# Side-chain substitutions in a minibinder for an NlpC/P60 family protein

The target was an NlpC/P60 family protein from Dialister micraerophilus.

Target sequence: MIEYEDLLDIPYKHNGRDKNGIDCYGLVVEVFKRYGIKVPEYQAPYHDYKKINDLYMEDTNNGIWEKTHYTETAPPLAVAMRLGSSVVNHIGVYIGDNKIIHCTENFNVSVFDNTSPQYKRLIVGYYKLRGVQ

Starting binder sequence: QELELNPDTVVIYRDANGDENLVWAEDLPDLNVDDISDDTIFAVYGSDPETGEFSSVKLNAEDFKALLAEFLAQADDDDDDGTIKITIKQ

A model of the two together, with the target as the first chain:
């Protein structure tokens, strides 16, 4: 499992990409980098994760993320979540040992147990980079 | 900012041990407010009742307890589909 403790409590910052402030996607980029995996340089143009998830699930030509499960694929895995929403609006990273690291508006970077019933209910799916993992 | 409490609403806070806790809206009545430190900060995640867009607000312990009290008080007077609308100034 990668080292992640230095990421804890980094404040949320919209479009943040460093330890002075990071957003949910910025954290995904940093964590994958620690595993030696480059997140694709071309992202969906949307900050709205619902649109990203819908495009991925409905447009297989845009499918750089492949749905999997943490019992089948080694970390890192992108984790799509519904946070206070009926649609996917949030993303974190499964880093092994039943841990997901994420950064949420108003709460900063933290880790939770993905098997906890309360958190498990947030999770829509786990995703690997197609052809890389 | 106005927040609508609905089944998708979640509350996240850090307890006295520094551990993250998540509570779904349906479980808010079971939350023991006497165990909440006066300096606890609550992050509430839900939707804007006018636009349907997600929003989040940060509440101190006093404001969060007021939110819970209002939520519980409205539970018996249900003229809609169980949606409770609470205005939170930020």
């Amino acid at each position: 499992m990668i080292e992640y403790e230095d990421l804890l409590d980094i404040p949320y910052k919209h479009n943040g990409r460093d330890k002075n402030g990071i957003d949910c996607y910025g954290l995904v980029v940093e964590v994958f980098k620690r595993y030696g995996i480059k997140v694709p340089e071309y992202q969906a143009p949307y900050h709205d994760y619902k649109k990203i998830n819908d495009l991925y699930m409905e447009d297989t030509n845009n499918g750089i993320w492949e749905k999997t499960h943490y019992t089948e694929t080694a970390p890192p895995l992108a984790v799509a979540m519904r946070l206070g929403s009926s649609v996917v609006n949030h993303i974190g990273v499964y880093i092994g040992d039943n841990k997901i690291i994420h950064c949420t508006e108003n709460f900063n970077v933290s880790v939770f147990d993905n098997t906890s019933p309360q958190y498990k209910r947030l999770i829509v799916g786990y995703y690997k980079l197609r052809g890389v993992q | 900012q106005e927040l609508e409490l609905n089944p998708d609403t979640v509350v996240i806070y850090r307890d006295a041990n520094g551990d993250e806790n998540l509570v779904w809206a349906e479980d808010l009545p079971d939350l023991n407010v006497d165990d909440i430190s006066d300096d606890t900060i609550f992050a509430v995640y839900g939707s804007d009742p006018e636009t349907g867009e997600f929003s989040s607000v940060k509440l101190n312990a006093e404001d969060f307890k007021a939110l819970l009290a209002e939520f519980l008080a409205q539970a018996d007077d249900d003229d809609d589909d169980g949606t409770i609308k609470i205005t939170i100034k930020q």

All structures and binding outcomes described here were computed predictions, not measurements.

## Asp8Val, Leu22Phe, Glu26Asp and Ala43Gln

The first mutant changed the binder's aspartate 8 to valine, leucine 22 to phenylalanine, glutamate 26 to aspartate and alanine 43 to glutamine. On the target, Asp8 had touched Ser85; Leu22, Gln118, Tyr119 and Leu122; and Ala43, Asn106. Glu26 had paired with the target's Arg121.

Where these substitutions were made, predicted affinity fell steeply. No reliable complex emerged to show why, and the starting design remained the incumbent, the best so far.

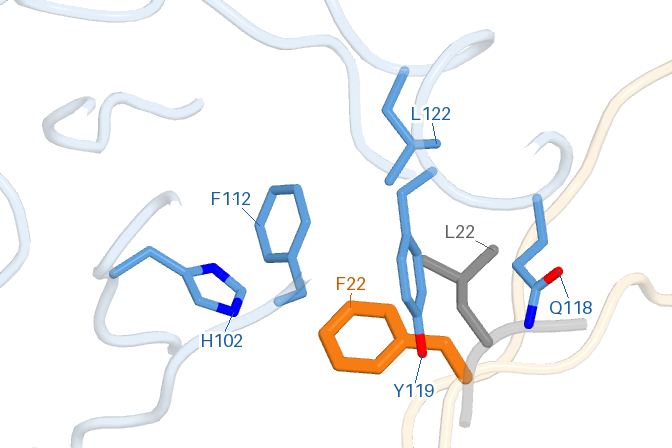
Leucine 22 to phenylalanine near the target's Gln118, Tyr119 and Leu122, with the old side chain gray, the new orange and target residues blue. The close-ups each come from a single predicted structure, whose polar contacts are dashed; the discussion ignores those that don't recur across predictions.

## Pro7Lys, Asp8Tyr, Thr9Ser and Gly46Thr

This mutant changed proline 7 to lysine, aspartate 8 to tyrosine and threonine 9 to serine in a loop, and glycine 46 to threonine in strand 4. Pro7 had grazed the target's Arg121, Asp8 had met its Ser85 and Gly46 had brushed its Gly84; Thr9 had no lasting contact.

Predicted affinity afterwards stood above the incumbent's, and all four were carried forward. Tyr8 covered the target's Ser85 and Ser86, while the other three made only glancing contacts. The broad ring may have helped, but its contribution was not isolated.

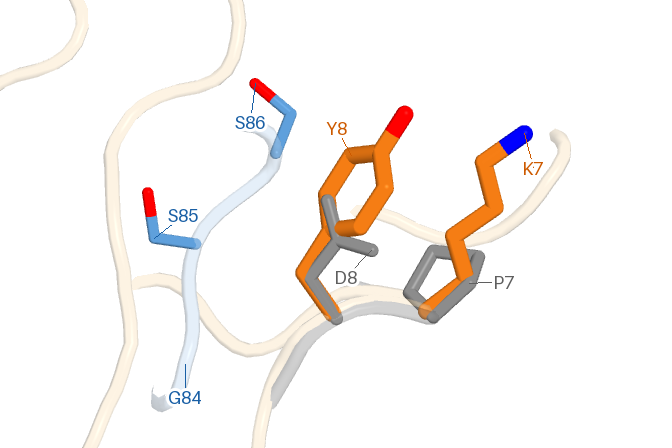
Aspartate 8 to tyrosine and proline 7 to lysine, with the target's Gly84, Ser85 and Ser86.

## Tyr8Leu, Ile12Gln, Trp24Phe and Thr46Val

Next came tyrosine 8 to leucine, isoleucine 12 to glutamine, tryptophan 24 to phenylalanine and threonine 46 to valine. Tyr8 had covered the target's Ser85 and Ser86, Ile12 its Phe107, and Thr46 had skimmed its Gly84. Trp24 had lain against the target's Gln118, Arg121 and Leu122, hydrogen bonding to Gln118.

Were these adopted, the model indicated, the target would be held far more weakly. No dependable pose was found. Losing the indole's hydrogen bond donor or placing an amide against Phe107 could each have contributed.

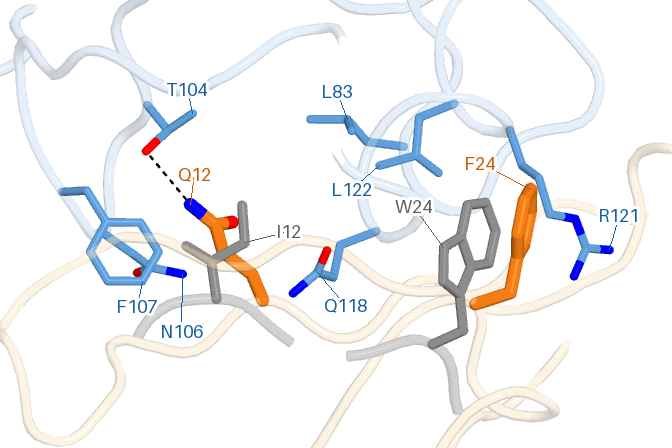
Tryptophan 24 to phenylalanine and isoleucine 12 to glutamine, with the target's Phe107, Gln118, Arg121 and Leu122.

## Glu20Trp

In strand 3, glutamate 20 was changed to tryptophan. The glutamate had hydrogen bonded to the target's His102, Ser110 and Tyr119 and rested against its Phe107 and Tyr119.

With tryptophan in place, computed affinity climbed, and this mutant became the incumbent. Trp20 gave up those hydrogen bonds and lay against the target's Phe107 and Ser110. The binder's Ile41 also reached Phe107, while its Arg14 withdrew from that ring. Burying aromatic surface probably paid better than burying a carboxylate, whose hydrogen bonds must offset the loss of water.

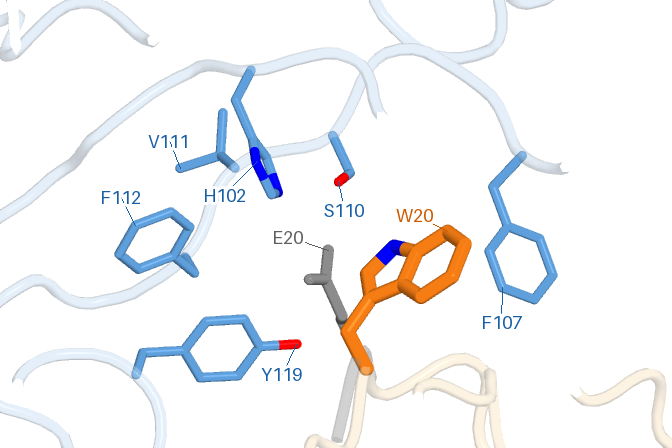
Glutamate 20 to tryptophan, with the target's His102, Phe107, Ser110 and Tyr119.

## Ile12Leu

In strand 2, isoleucine 12, which had leaned on the target's Phe107, was changed to leucine.

Modelled affinity after this substitution stood far below the incumbent's. The pose shifted, Leu12 found no steady partner, and the binder's Ile41 left Phe107. Since the side chains are isomers, shape presumably mattered: isoleucine branches next to the backbone and suits strands well.

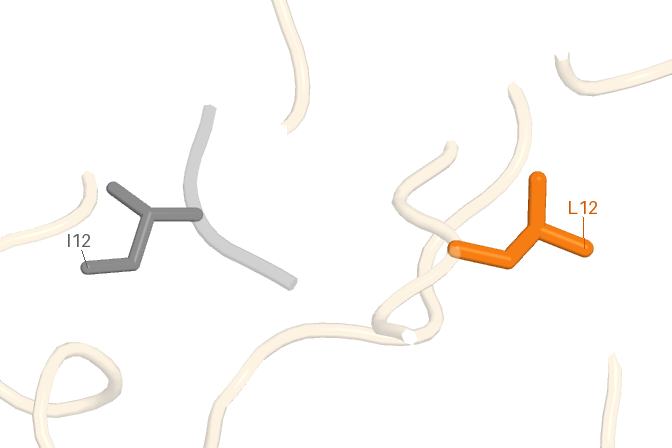
Isoleucine 12 to leucine, with the earlier binder overlaid on the mutant's pose and no target residue drawn.

## Leu22Phe

Leucine 22 to phenylalanine was now tested alone. This strand 3 leucine had nestled against the target's Gln118, Tyr119 and Leu122.

If adopted, it was expected to loosen the hold on the target greatly. Phe22 kept Tyr119 and Leu122 but not Gln118. The binder's Trp24 also stopped packing on Gln118, and its Ile41 lost Phe107. The ring was probably too bulky to let its neighbors settle.

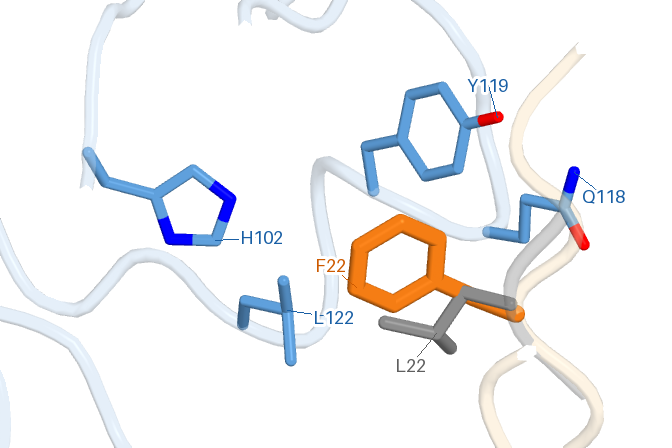
Leucine 22 to phenylalanine, with the target's His102, Gln118, Tyr119 and Leu122.

## Tyr8Ile, Glu53Tyr, Phe54Leu and Lys58Asp

This mutant combined tyrosine 8 to isoleucine with three strand 5 substitutions: glutamate 53 to tyrosine, phenylalanine 54 to leucine and lysine 58 to aspartate. Tyr8 had touched the target's Ser85 and Ser86, Phe54 its Tyr49 and Lys58 its Asn106; Glu53 had no regular partner.

Where all four were made, predicted affinity dropped sharply. Tyr53 and Leu54 met the target's Tyr49, and Leu54 also reached its Leu83, Gly84 and Ser85. However, Ile8 lost contact and Asp58 only grazed Asn106. The gains apparently could not offset the losses.

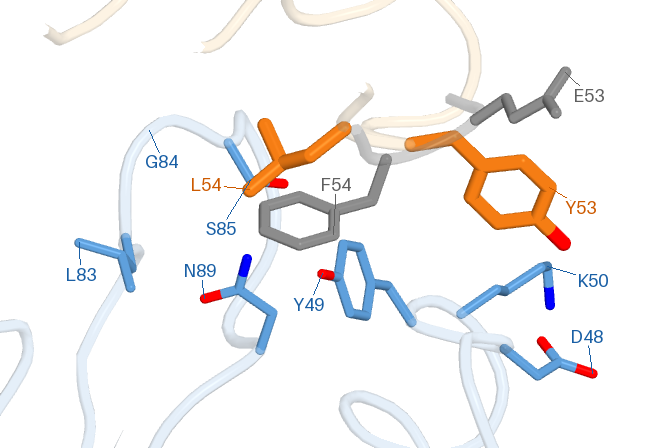
Phenylalanine 54 to leucine and glutamate 53 to tyrosine, with the target's Tyr49, Leu83, Gly84 and Ser85.

## Tyr13Ile

Tyrosine 13 to isoleucine altered a strand 2 residue that had only brushed the target's Phe107.

Computed affinity afterwards stood below the incumbent's. Ile13 brushed the same ring, and the binder's Arg14 regained its packing there. These contacts did not explain the decline.

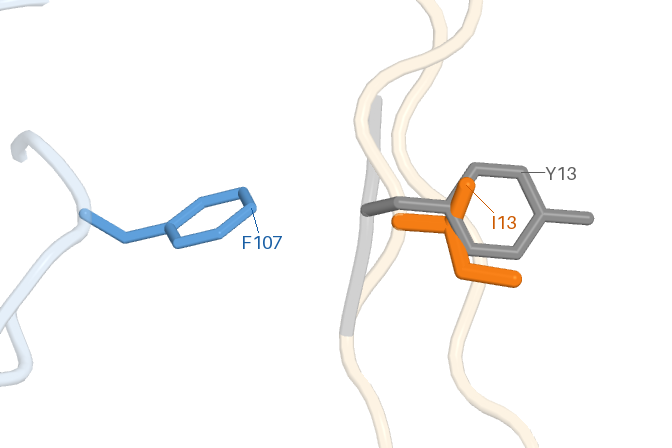
Tyrosine 13 to isoleucine beside the target's Phe107.

## Leu22Asn, Glu26Asn, Phe54Tyr and Ser56Met

The substitutions were leucine 22 to asparagine, glutamate 26 to asparagine, phenylalanine 54 to tyrosine and serine 56 to methionine. Leu22 had contacted the target's Gln118, Tyr119 and Leu122, Glu26 its Arg121 and Phe54 its Tyr49. Ser56 had hydrogen bonded to its Glu105 and Asn106.

Had they been adopted, the predicted hold would have been much weaker. The model gave no trustworthy pose. A nonpolar contact, a charge and a bonding hydroxyl had vanished together, so no single cause could be assigned.

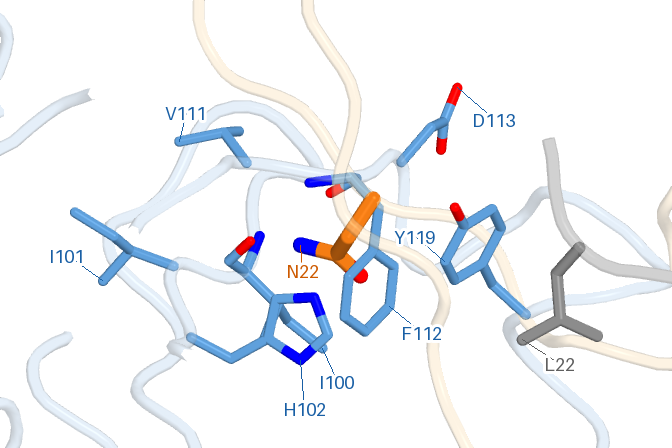
Leucine 22 to asparagine, overlaid on the earlier design's pose, with the target's His102, Phe112 and Tyr119.

## Ala43Gly

Alanine 43 to glycine removed a strand 4 methyl group that, in the incumbent, rested on the target's Phe107.

Where glycine was introduced, predicted affinity was essentially preserved, and the incumbent stayed. Gly43 scarcely reached Phe107, but the binder's Tyr45 engaged that ring while leaving the target's Thr104, perhaps compensating for the missing methyl.

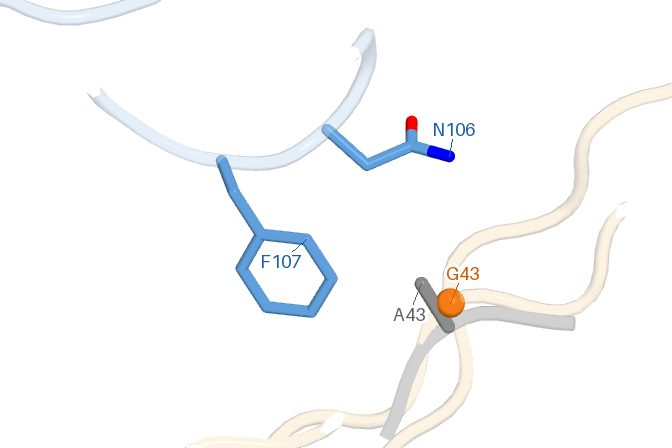
Alanine 43 to glycine, with the target's Asn106 and Phe107.

## Ser47Gln

Serine 47, in strand 4, was changed to glutamine. Its backbone and side chain had both hydrogen bonded to the backbone of the target's Gly84.

Modelled affinity after the change stood far beneath the incumbent's, with no credible pose. Such close pairing of backbones probably left room only for a short side chain.

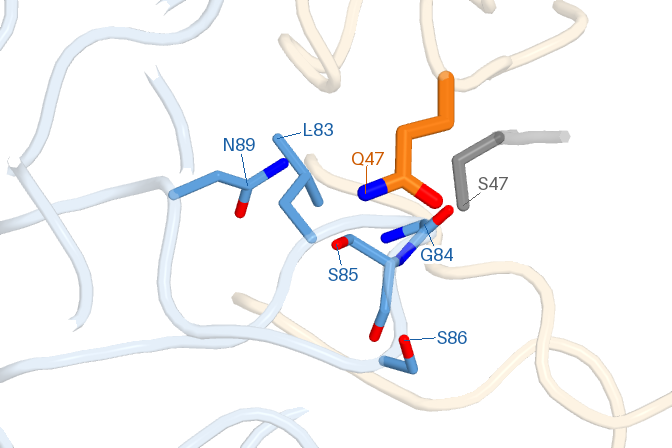
Serine 47 to glutamine, overlaid on the earlier design's pose, with the target's Leu83, Gly84 and Ser85.

## Val10Tyr

Valine 10 to tyrosine enlarged a strand 2 residue that had lightly touched the target's Leu83, Gly84 and Leu122.

If adopted, the tyrosine was predicted to weaken the hold severely. The binder could not be placed with confidence. Light contact may have signified a confined space, with no room for a ring.

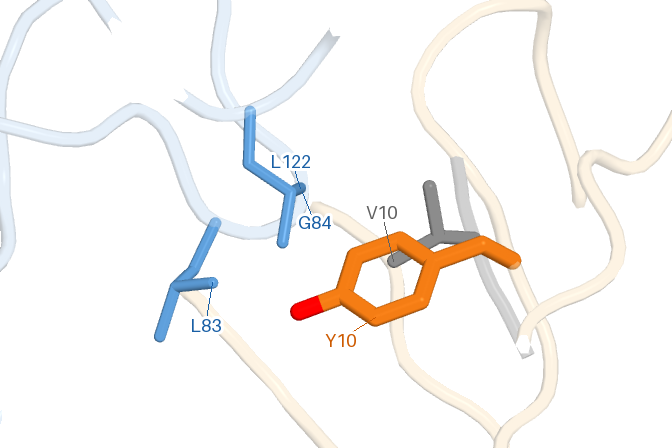
Valine 10 to tyrosine, with the target's Leu83, Gly84 and Leu122.

## Lys7Pro, Tyr8Asp, Trp20Glu and Thr46Val

Lysine 7 to proline, tyrosine 8 to aspartate and tryptophan 20 to glutamate restored starting residues, alongside threonine 46 to valine. On the target, Lys7 had grazed Arg121 and Thr46 Gly84; Tyr8 had covered Ser85 and Ser86, and Trp20 Phe107 and Ser110.

Where these were made, computed affinity fell a long way. Asp8 still met both serines, and Glu20 recovered its hydrogen bonds, but the binder's Ile41 left Phe107. This fitted the earlier preference for tryptophan, without isolating it.

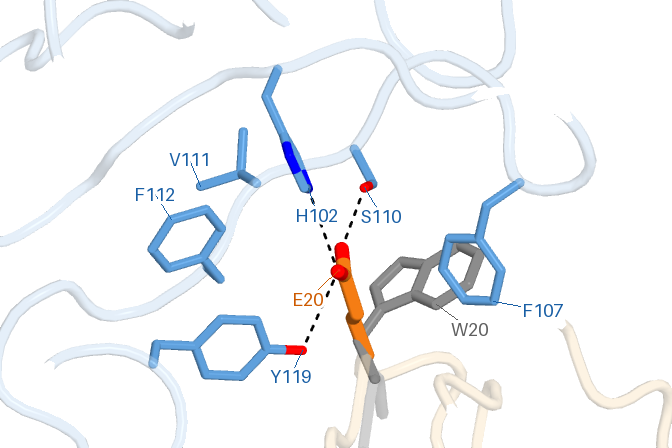
Tryptophan 20 to glutamate, with the target's His102, Phe107, Ser110 and Tyr119.

## Tyr8Leu, Trp20Glu, Trp24Glu and Ala43Val

This mutant changed tyrosine 8 to leucine, tryptophan 20 to glutamate, tryptophan 24 to glutamate and alanine 43 to valine. Tyr8 had touched the target's Ser85 and Ser86, Trp20 and Ala43 its Phe107, and Trp24 its Gln118, Arg121 and Leu122.

Predicted affinity afterwards stood far short of the incumbent's, and no reliable arrangement was found. Exchanging both indoles for carboxylates plausibly removed too much nonpolar surface.

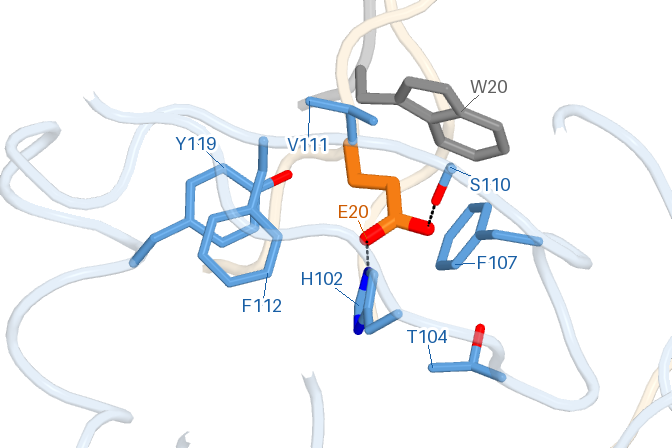
Tryptophan 20 to glutamate near the target's Phe107, Ser110 and Tyr119.

## Lys7Arg, Trp24Phe, Glu26Asp and Tyr45Glu

Here the substitutions were lysine 7 to arginine, tryptophan 24 to phenylalanine, glutamate 26 to aspartate and tyrosine 45 to glutamate. The first three positions had all lain by the target's Arg121, with Trp24 also bonding to its Gln118. Tyr45 had packed against the target's Leu83, Thr104 and Glu105, hydrogen bonding to the last two.

Were these adopted, the target was expected to be held much more loosely. No convincing complex formed. An acid beside the target's Glu105 was one possible cause, the lost indole another.

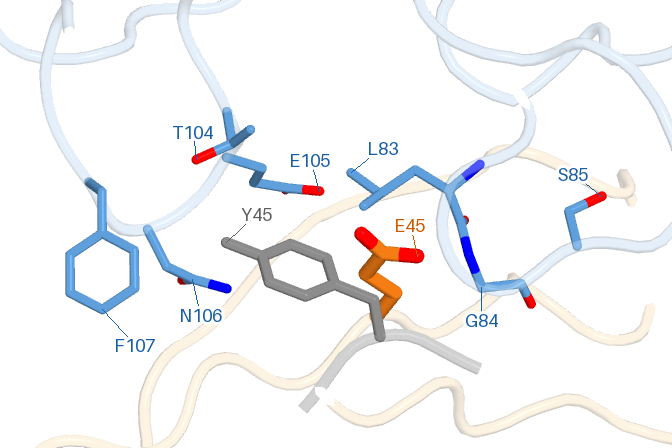
Tyrosine 45 to glutamate, overlaid on the earlier design's pose, with the target's Leu83, Thr104 and Glu105.

## Lys58Gln

In strand 5, lysine 58, which had lain along the target's Asn106, was changed to glutamine.

With this substitution, modelled affinity declined steeply. Gln58 still met Asn106, but the binder's Ile41 and Ala43 left the target's Phe107, and its Tyr45 lost the bond to Thr104. Lysine's length or charge may have steadied this edge, although the local contact did not show how.

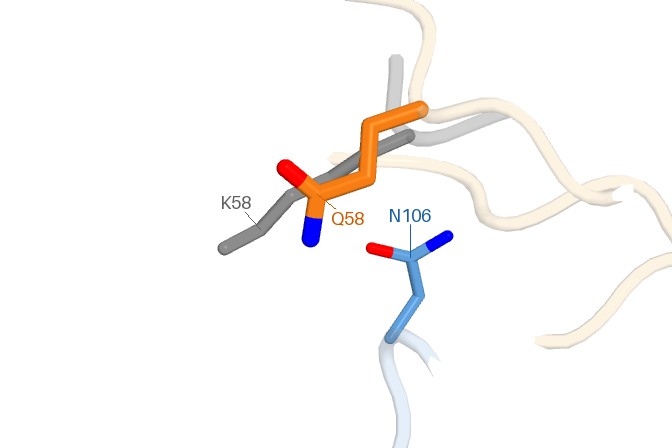
Lysine 58 to glutamine beside the target's Asn106.

## Glu26Asp

Glutamate 26 to aspartate shortened the helix 1 residue that had formed a salt bridge with the target's Arg121.

Predicted affinity after this substitution stood about level with the incumbent's, and glutamate was retained. Asp26 kept the bridge, suggesting that either acid could reach the flexible arginine. The binder's Tyr45 left the target's Thr104 at no evident cost.

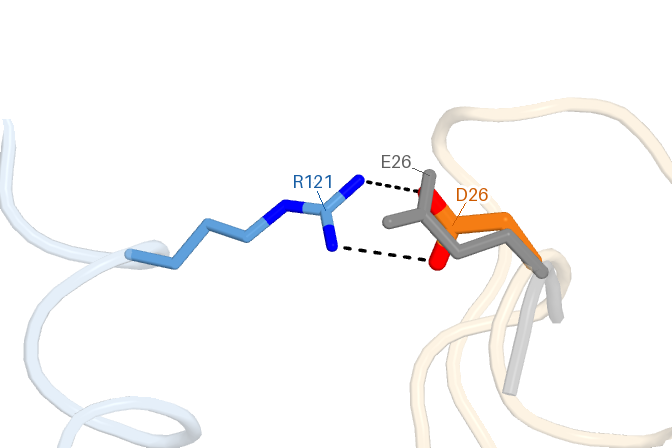
Glutamate 26 to aspartate beside the target's Arg121.

## Phe54Tyr

Phenylalanine 54 to tyrosine added a hydroxyl to the strand 5 ring that had rested on the target's Tyr49.

If adopted, it was predicted to leave the target far less firmly held. The pose became uncertain. The hydroxyl may have lacked space or a hydrogen bonding partner.

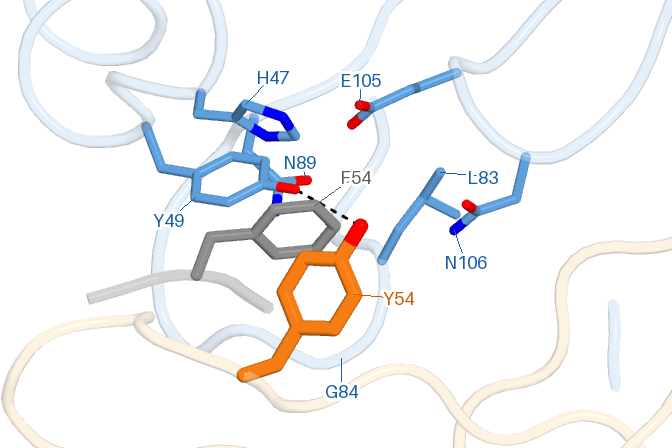
Phenylalanine 54 to tyrosine, with the target's His47, Tyr49, Leu83 and Asn89.

## Arg14Ile

Arginine 14, in strand 2, was changed to isoleucine. It had formed a salt bridge with the target's Asp9.

Where isoleucine took its place, computed affinity decreased. Ile14 settled against the target's Phe107, while the binder's Ile41 lost that contact and its Tyr45 left Thr104. The new packing apparently did not repay the lost charge pair.

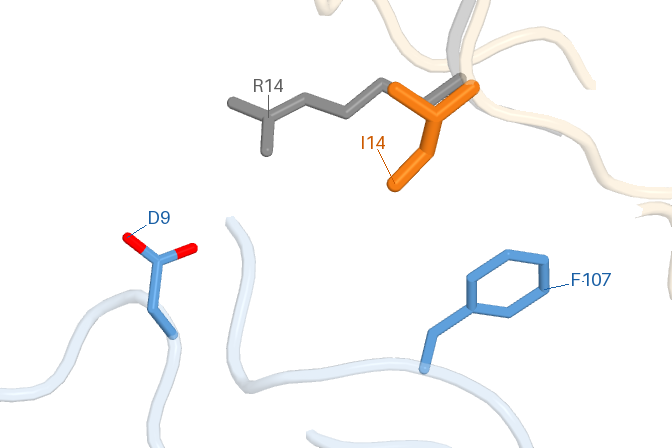
Arginine 14 to isoleucine, with the target's Asp9 and Phe107.

## The resulting design

The best design overall carried proline 7 to lysine, aspartate 8 to tyrosine, threonine 9 to serine, glutamate 20 to tryptophan and glycine 46 to threonine. It was predicted to bind better than the starting design, through a confidently modelled interface.

Final binder sequence: QELELNKYSVVIYRDANGDWNLVWAEDLPDLNVDDISDDTIFAVYTSDPETGEFSSVKLNAEDFKALLAEFLAQADDDDDDGTIKITIKQ

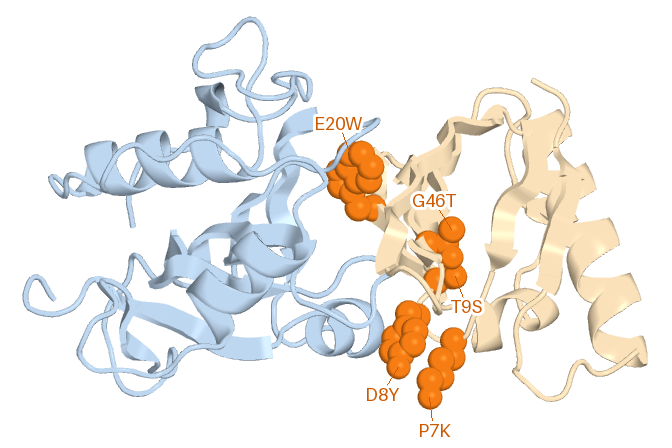
The final complex, with the target pale blue, the binder pale orange and side chains that differ from the start as orange spheres.

## What the target asked of a binder

The predictions favored nonpolar packing around the target's Phe107, supplied by the binder's Trp20, Ile12, Ile41 and Ala43, with glycine tolerated at position 43. At the target's Gln118, Tyr119 and Leu122, they favored the compact Leu22 beside Trp24. Along the target's 83–86 loop, they favored a small Val10 and a short, hydrogen bonding Ser47, and against its Tyr49, the unsubstituted ring of Phe54.

Polar contacts in the preferred models came from Arg14 at the target's Asp9, either acid at position 26 facing its Arg121, and Tyr45 and Ser56 along its 104–106 loop, where Lys58 was also favored. Tyr8, Trp24, Tyr45 and Ser56 were changed only in combinations, so their individual importance remained uncertain.

The predictions argued against added bulk at binder positions 10, 22, 47 and 54, against losing the basic side chains at 14 and 58, and against isoleucine at 13. They also warned against assuming that similar residues were interchangeable: at position 12, even leucine could not stand in for isoleucine.